The target is the MGS-like domain of the carbamoyl phosphate synthase large chain from Methanosarcina barkeri.

Target sequence: NVLPLTGKVFLSIRNADKTELVDVAKKLQAAGLELMGTEGTVNYLARHGVFMDVVKKVHDGSPNVIDMMRRDEVDLIINTPTSKQSRRDGSRIRRAAVDFKVPYITTMQAAIAAAAAIETMKKGEELTIKSINEYHKEMEN

Starting nanobody, numbered sequentially: QLQLVESGGGLVQAGGSMRLSCAASRNVDRYYVGWHRQAPGKQRELVAKIFKDKTVYADSVKGRFTISRDNTKNTVYLQMNSLKVEDTAVYYCAAGKNPFYVSYWGQGTQVTVSS

Predicted starting complex, target first:
């Protein structure tokens, strides 16, 4: 599964995992990714200064993350459900993610690793761009 | 799924110019889009890449080729000037959400530069 360095990330994070969520969200935004999430996740992050769009839970109707995938408006999904209903939503989301080839992450440990990997790859991209720009400036002098 | 269709290839004399177009089936504002080429017997190589207002070029084409985009038409262009016989290749449009991996390829368009 290839992690995106551009596009939109859906977040739906269980309460037990929210302690680490702020740092993950900040790293994703700093890399230039746009965030969206379910109400509980969005409200939690807003209290910590991270703002994003609200998307309905799958069982609450449309538009939800599955609709967003169909529209090519989700590039990474991080979903850590614990309730029976949220696990049923998670199964539907996972099936859709396979169909639409969207990377799907289900644990906070994996989310932390993904955010770190995206951060590292984004720094590599910037260094490559700087090297090319530096070369062009040298040639112009 | 994103579909990419190249056009504009053909025969051109050395020193001439040609513009390739890559039409995308949907908006590609959030995609890294680029051109790769494959000459006979060689590996496919990156020619140019664009993401937003940032561009990257292979050393062999710097100063001669320009990549640009028109987001209102979902189209990415490769303007090729001062063409050389060495530029002869099949040119492929490529796109992805990660600058280090290509997720979608076009079918390619042949560019032949004659001396």
């Amino acid at each position: 599964n290839v992690l995106p360095l551009t596009g939109k990330v859906f977040l739906s994070i269980r309460n037990a995992d929210k302690t680490e969520l702020v740092d993950v969200a900040k790293k994703l935004q700093a890399a230039g990714l746009e965030l969206m999430g379910t109400e509980g996740t969005v409200n939690y992050l807003a209290r910590h200064g991270v703002f994003m769009d609200v998307v309905k839970k799958v069982h609450d109707g449309s538009p939800n993350v599955i609709d967003m995938m169909r529209r090519d408006e989700v590039d990474l999904i991080i979903n850590t459900p614990t309730s029976k209903q949220s696990r049923r939503d998670g199964s539907r989301i996972r099936r859709a993610a396979v169909d639409f080839k969207v990377p799907y992450i289900t644990t906070m440990q994996a989310a932390i690793a993904a955010a770190a990997a995206i951060e590292t790859m984004k720094k590599g991209e910037e260094l490559t761009i700087k090297s090319i720009n530096e070369y062009h400036k040298e040639m112009e002098n | 799924q994103l579909q990419l269709v190249e056009s504009g290839g053909g025969l051109v004399q050395a020193g001439g110019s040609m513009r390739l177009s890559c039409a995308a089936s949907r908006n590609v504002d959030r995609y890294y889009v680029g051109w790769h080429r494959q000459a006979p017997g060689k590996q496919r190589e990156l020619v140019a890449k664009i993401f937003k207002d940032k561009t990257v070029y292979a050393d062999s084409v710097k100063g001669r080729f320009t990549i640009s985009r028109d987001n209102t038409k979902n189209t990415v262009y490769l303007q090729m000037n001062s063409l050389k016989v060495e530029d002869t290749a099949v040119y492929y449009c490529a796109a992805g959400k990660n600058p280090f991996y290509v997720s979608y390829w076009g079918q390619g368009t042949q560019v032949t530069v004659s001396s």

All structures and effects described here come from prediction, and no binding was measured.

Trial 1 makes F51T+V56K in the binder's CDR2, where Phe51 rests on target Thr6 and Val56 on target Ile129. The pair slightly outperforms the starting design in silico and is carried forward. Thr51 only grazes target Glu125, while Lys56 keeps the Ile129 contact and forms a salt bridge with target Glu126. The charge pairing may help, but neither mutation is tested alone.

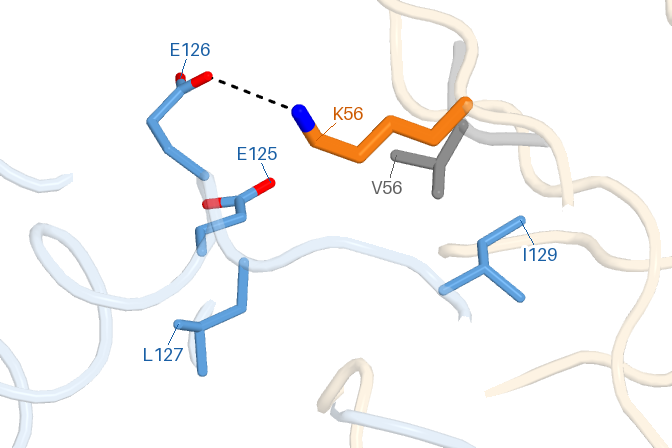
V56K near target Glu125, Glu126 and Ile129, with the old binder laid onto the new pose (old side chain gray, new orange, target blue). Throughout, dashed lines are the polar contacts of just the one model drawn; some don't hold up in repeat predictions, and the text doesn't count them.

Trial 2 introduces Y32H+Y101F. Binder Tyr32 in CDR1 lies against target Leu5 and Thr6 and hydrogen-bonds to Glu125; binder Tyr101 in CDR3 touches target Val2 and hydrogen-bonds to Tyr135. The calculation strongly disfavors the variant relative to the best design so far. No reliable complex emerges, so loss of the tyrosine hydrogen bonds is only a possible cause.

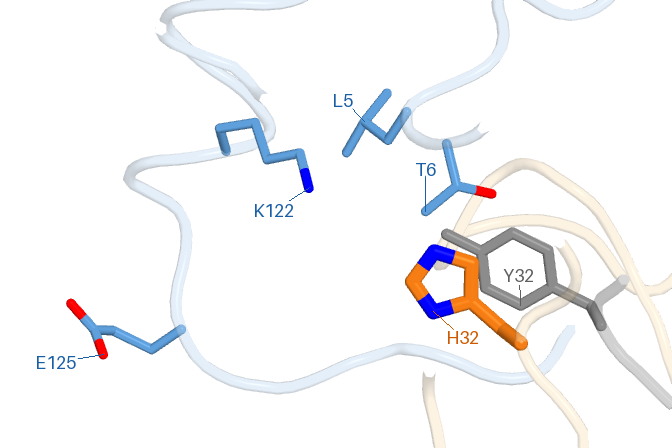
Y32H with target Leu5, Thr6, Lys122 and Glu125.

Trial 3 tests R26V+G96H. Binder Arg26 in CDR1 pairs with target Asp72 and hydrogen-bonds to the Arg71 backbone, whereas binder Gly96 in CDR3 has no steady partner. This design is predicted to bind far more weakly and cannot be placed with confidence. Valine cannot form the salt bridge, and histidine may distort CDR3; either could be responsible.

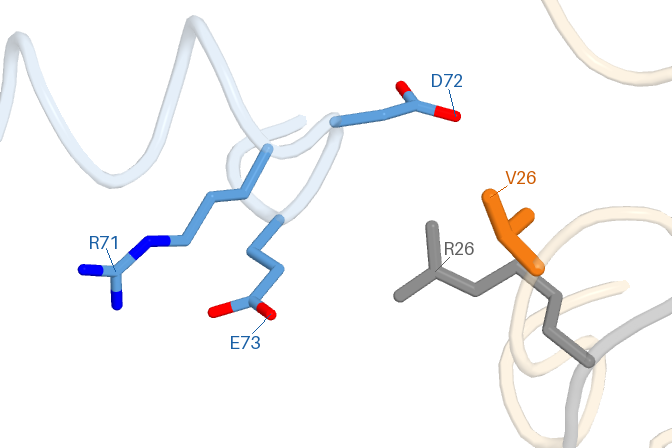
R26V with target Arg71, Asp72 and Glu73.

Trial 4, P99F, replaces a CDR3 proline that touches target Leu5. It outperforms the best design so far by a wide margin in silico and is retained. The binder shifts, bringing Phe99 against target Glu125, Thr128 and Ile129. Binder Tyr32 gains a hydrogen bond to the target Leu5 backbone, while the binder's framework Leu46 leaves the interface. The large ring probably covers helical surface that proline could not reach.

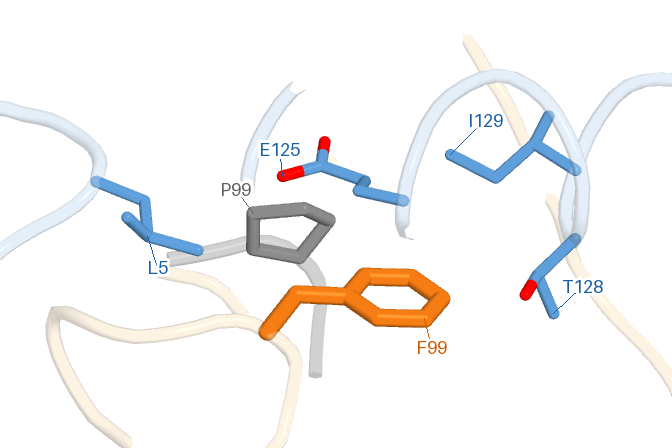
P99F with target Leu5, Glu125, Thr128 and Ile129.

Trial 5 applies K54R+K56V to CDR2, where Lys54 now touches target Ile129 and Lys56 meets target Thr128 and Ile132. The result is expected to be a stronger binder, and both mutations are kept. Arg54 stays on Ile129 and adds a salt bridge to target Glu126, while the restored Val56 sits against Ile129 and Ile132. Lys56 had already lost its own bridge, so charge at 54 and a nonpolar group at 56 plausibly suit the shifted arrangement.

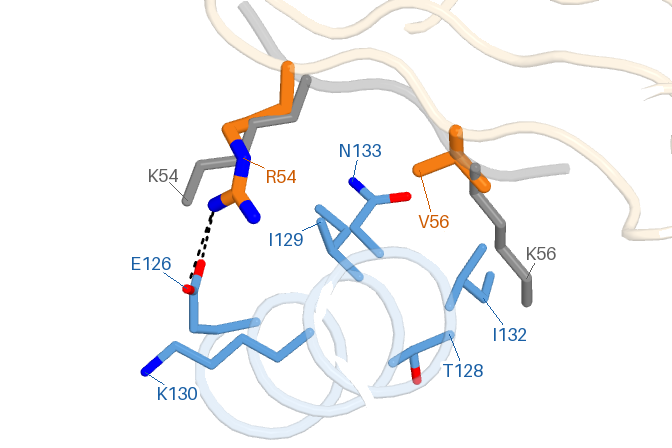
K54R+K56V with target Glu126, Thr128, Ile129 and Ile132.

In trial 6, Y32N+Y101F, binder Tyr32 starts with hydrogen bonds to target Lys122, Glu125 and the Leu5 backbone, and binder Tyr101 rests on target Val2. The variant underperforms in silico. Phe101 preserves the Val2 contact, but Asn32 merely brushes target Thr6. This suggests that asparagine is too short, although its effect is not isolated.

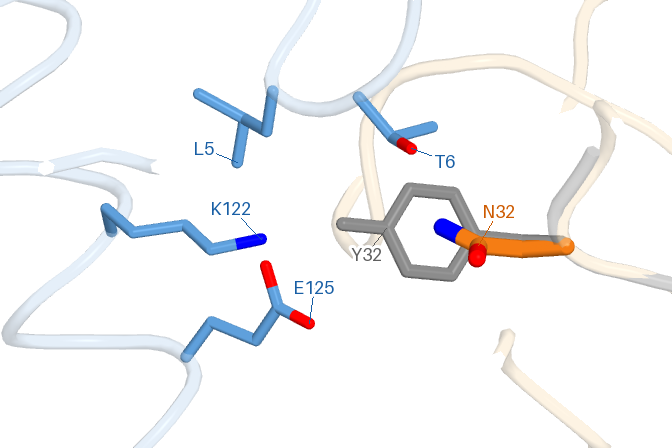
Y32N with target Leu5, Thr6, Lys122 and Glu125.

Trial 7 combines V56D+K97R. Binder Val56 covers target Ile129 and Ile132; binder Lys97 in CDR3 pairs its backbone with target Leu5 and Thr6 and its charge with Asp75. Much weaker binding is predicted. Arg97 keeps those interactions and also reaches target Asp72, whereas Asp56 loses Ile129 and binder Tyr32 loses some hydrogen bonding. A carboxylate beside isoleucines is probably costly, though arginine may contribute too.

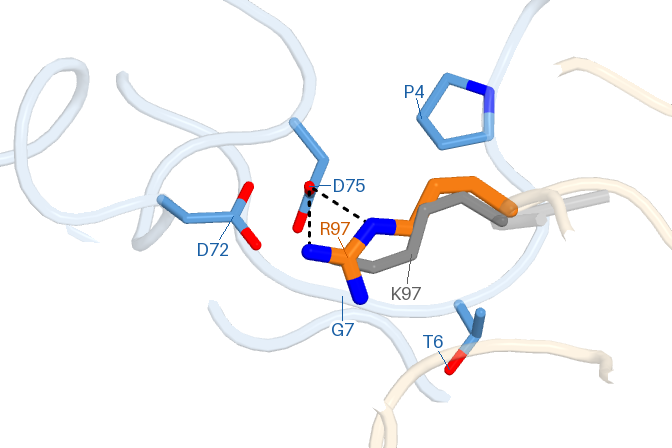
K97R with target Pro4, Thr6, Asp72 and Asp75.

Trial 8, K97R+F100R, changes the same lysine along with binder Phe100, which lies on target Leu5, Met121, Gly124 and Glu125. The pair is heavily disfavored by the calculation, and its binding geometry is uncertain. A charged group may fit poorly against leucine and methionine, but the two effects cannot be separated.

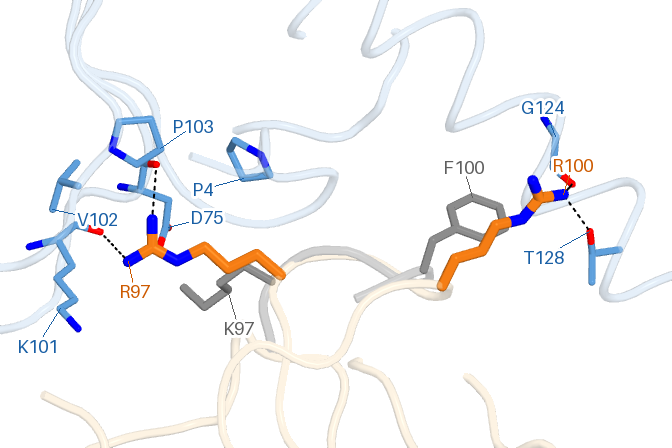
K97R+F100R with target Pro4, Asp75, Gly124 and Thr128.

Trial 9 makes R30H in CDR1. Binder Arg30 hydrogen-bonds through its backbone to target Thr6 and lies against Gly7 and the similarly charged Lys8. The variant performs about equally in silico, so Arg30 stays. His30 keeps the Thr6 and Gly7 contacts, leaves Lys8 and bonds to the target Asp72 backbone. The swap may be tolerated because the Thr6 bond needs no particular side chain.

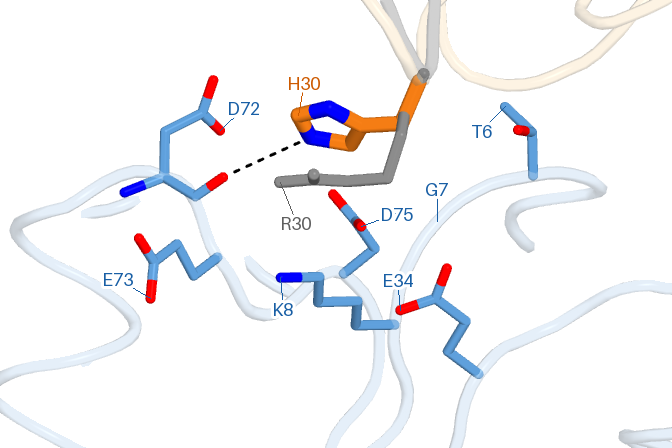
R30H with target Thr6, Gly7, Lys8 and Asp72.

Trial 10 tests V56A+F100R, altering the binder's contacts with target Ile129 and Ile132 and with the patch around target Leu5 and Met121. The design is expected to be a far weaker binder. In a shifted complex, Ala56 touches only Ile129, and Arg100 keeps Met121 but leaves Leu5 for target Tyr135 and His136. Reduced nonpolar packing at either site could explain the result.

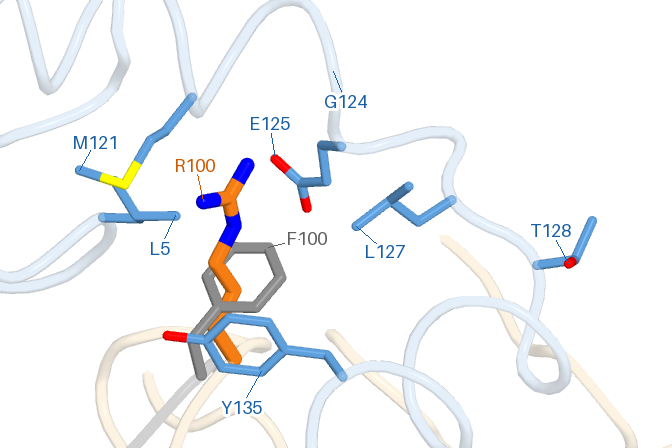
F100R with target Leu5, Met121, Glu125 and Tyr135.

Trial 11 introduces Y32W+N98V. Binder Tyr32 links target Leu5 to Lys122 and Glu125, while binder Asn98 in CDR3 touches target Val2 and Leu5 and hydrogen-bonds to the Leu3 backbone. The variant underperforms severely in silico, with no dependable placement on the target. Tryptophan may be too bulky, and the valine side chain cannot hydrogen-bond.

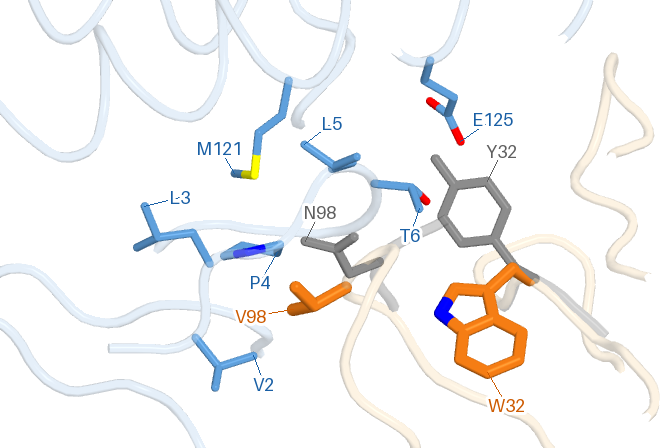
Y32W+N98V with target Val2, Leu3, Leu5 and Glu125.

Trial 12 makes T55S+K97S. Binder Thr55 in CDR2 scarcely reaches target Asn133, and binder Lys97 lies along target Pro4, Thr6 and Asp75. The calculation strongly disfavors the change. Ser55 has no steady contact; Ser97 retains Pro4 and the backbone pairing but loses the Asp75 salt bridge. Shortening residue 97 seems the likelier cause, although it is not tested alone.

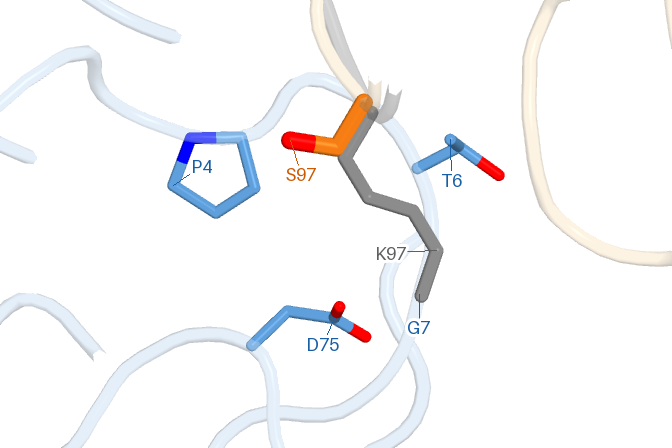
K97S with target Pro4, Thr6, Gly7 and Asp75.

Trial 13, N98Y, changes only the binder asparagine that bonds to the backbone of target Leu3. The design is predicted to bind much more weakly. There is no trustworthy complex to inspect, but a large ring plausibly breaks that bond and crowds the target's N-terminal loop.

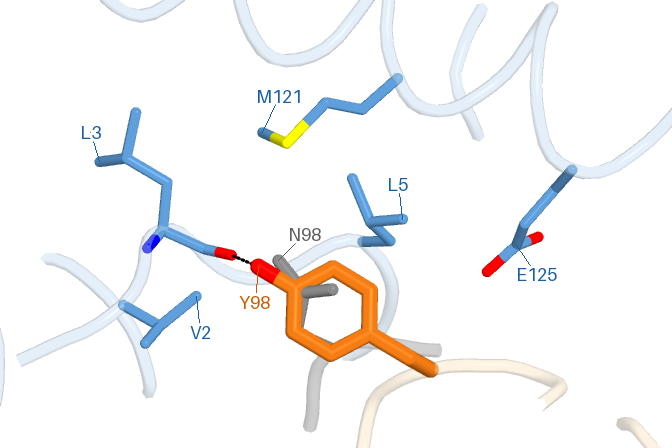
N98Y with target Val2, Leu3, Leu5 and Met121.

Trial 14 applies Y31N to a CDR1 tyrosine that leans on target Asp72 and hydrogen-bonds to it. The mutation is disfavored by the calculation. Asn31 makes only a glancing contact with target Thr6, so the shorter side chain apparently cannot span the gap to Asp72.

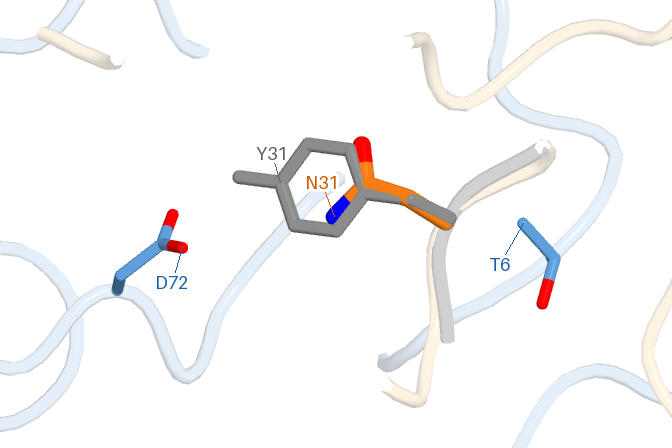
Y31N with target Thr6 and Asp72.

Trial 15, K97R+N98S, alters the CDR3 neighbors that hold the target's N-terminal loop and Asp75. A much weaker binder is expected. Arg97 again bridges to target Asp72 and Asp75, but Ser98 keeps only target Leu5, and binder Arg26 loses its Asp72 bridge. Arginine's added charge pairing may therefore be just a trade, leaving the lost bond to target Leu3 uncompensated.

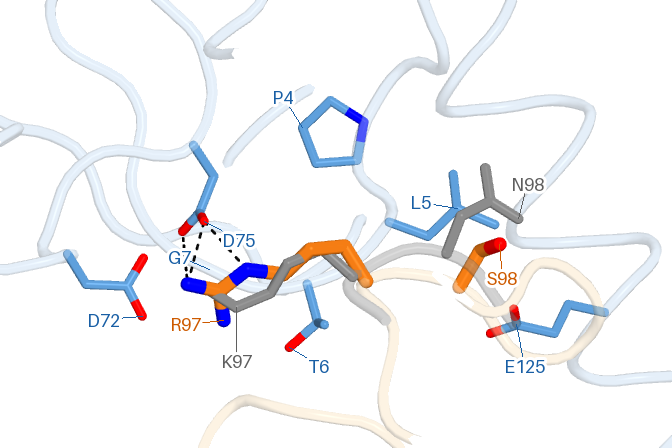
K97R+N98S with target Pro4, Leu5, Asp72 and Asp75.

Trial 16 tests R54I at the binder arginine that touches target Ile129 and pairs with Glu126. It underperforms the best design so far in silico. Ile54 keeps Ile129 but has no salt bridge, and binder Val56 loses its packing. Arginine's reach to Glu126 probably helps seat CDR2.

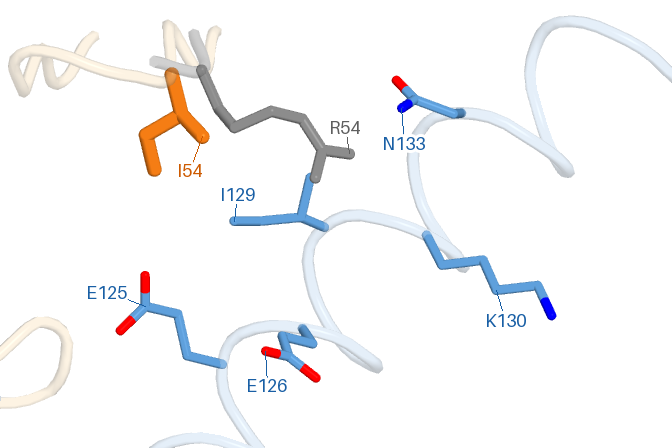
R54I with target Glu126, Ile129 and Lys130.

The best design overall is that of trial 5, carrying F51T+K54R+P99F. It is predicted to bind far more tightly than the starting nanobody, with a confidently modelled interface.

Final sequence: QLQLVESGGGLVQAGGSMRLSCAASRNVDRYYVGWHRQAPGKQRELVAKITKDRTVYADSVKGRFTISRDNTKNTVYLQMNSLKVEDTAVYYCAAGKNFFYVSYWGQGTQVTVSS

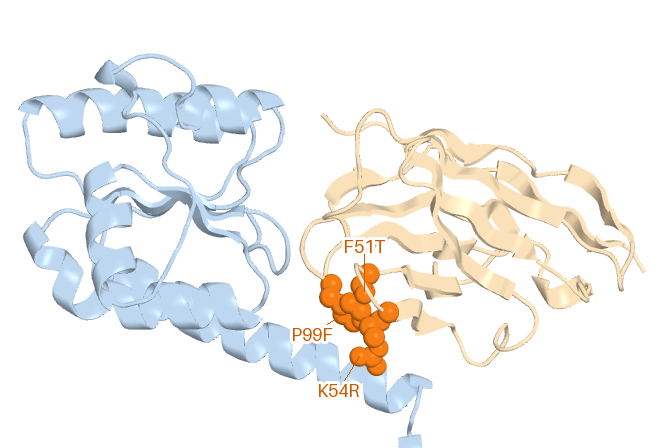
The final complex, with the target pale blue, the binder pale orange and side chains that differ from the start as orange spheres.

The predictions favor a binder that grips the target's N-terminal loop while covering the helical surface from Met121 to Ile132. On that surface they favor aromatic rings at binder positions 99 and 100, a nonpolar valine at 56 and an arginine at 54 that reaches target Glu126; Phe99 gives the clearest single gain. Along the loop they favor binder Lys97, paired with target Asp75, and the compact, hydrogen-bonding Asn98. Binder Tyr32 links the two regions, and binder Arg26 and Tyr31 engage target Asp72, while position 30 tolerates histidine.

Single mutations argue against a bulky ring at binder position 98, a short side chain at 31 and a nonpolar one at 54. With less certainty, paired mutations argue against aspartate or alanine at 56, arginine at 100, and replacing Arg26, Tyr32 or Lys97, even when the new residue adds a salt bridge.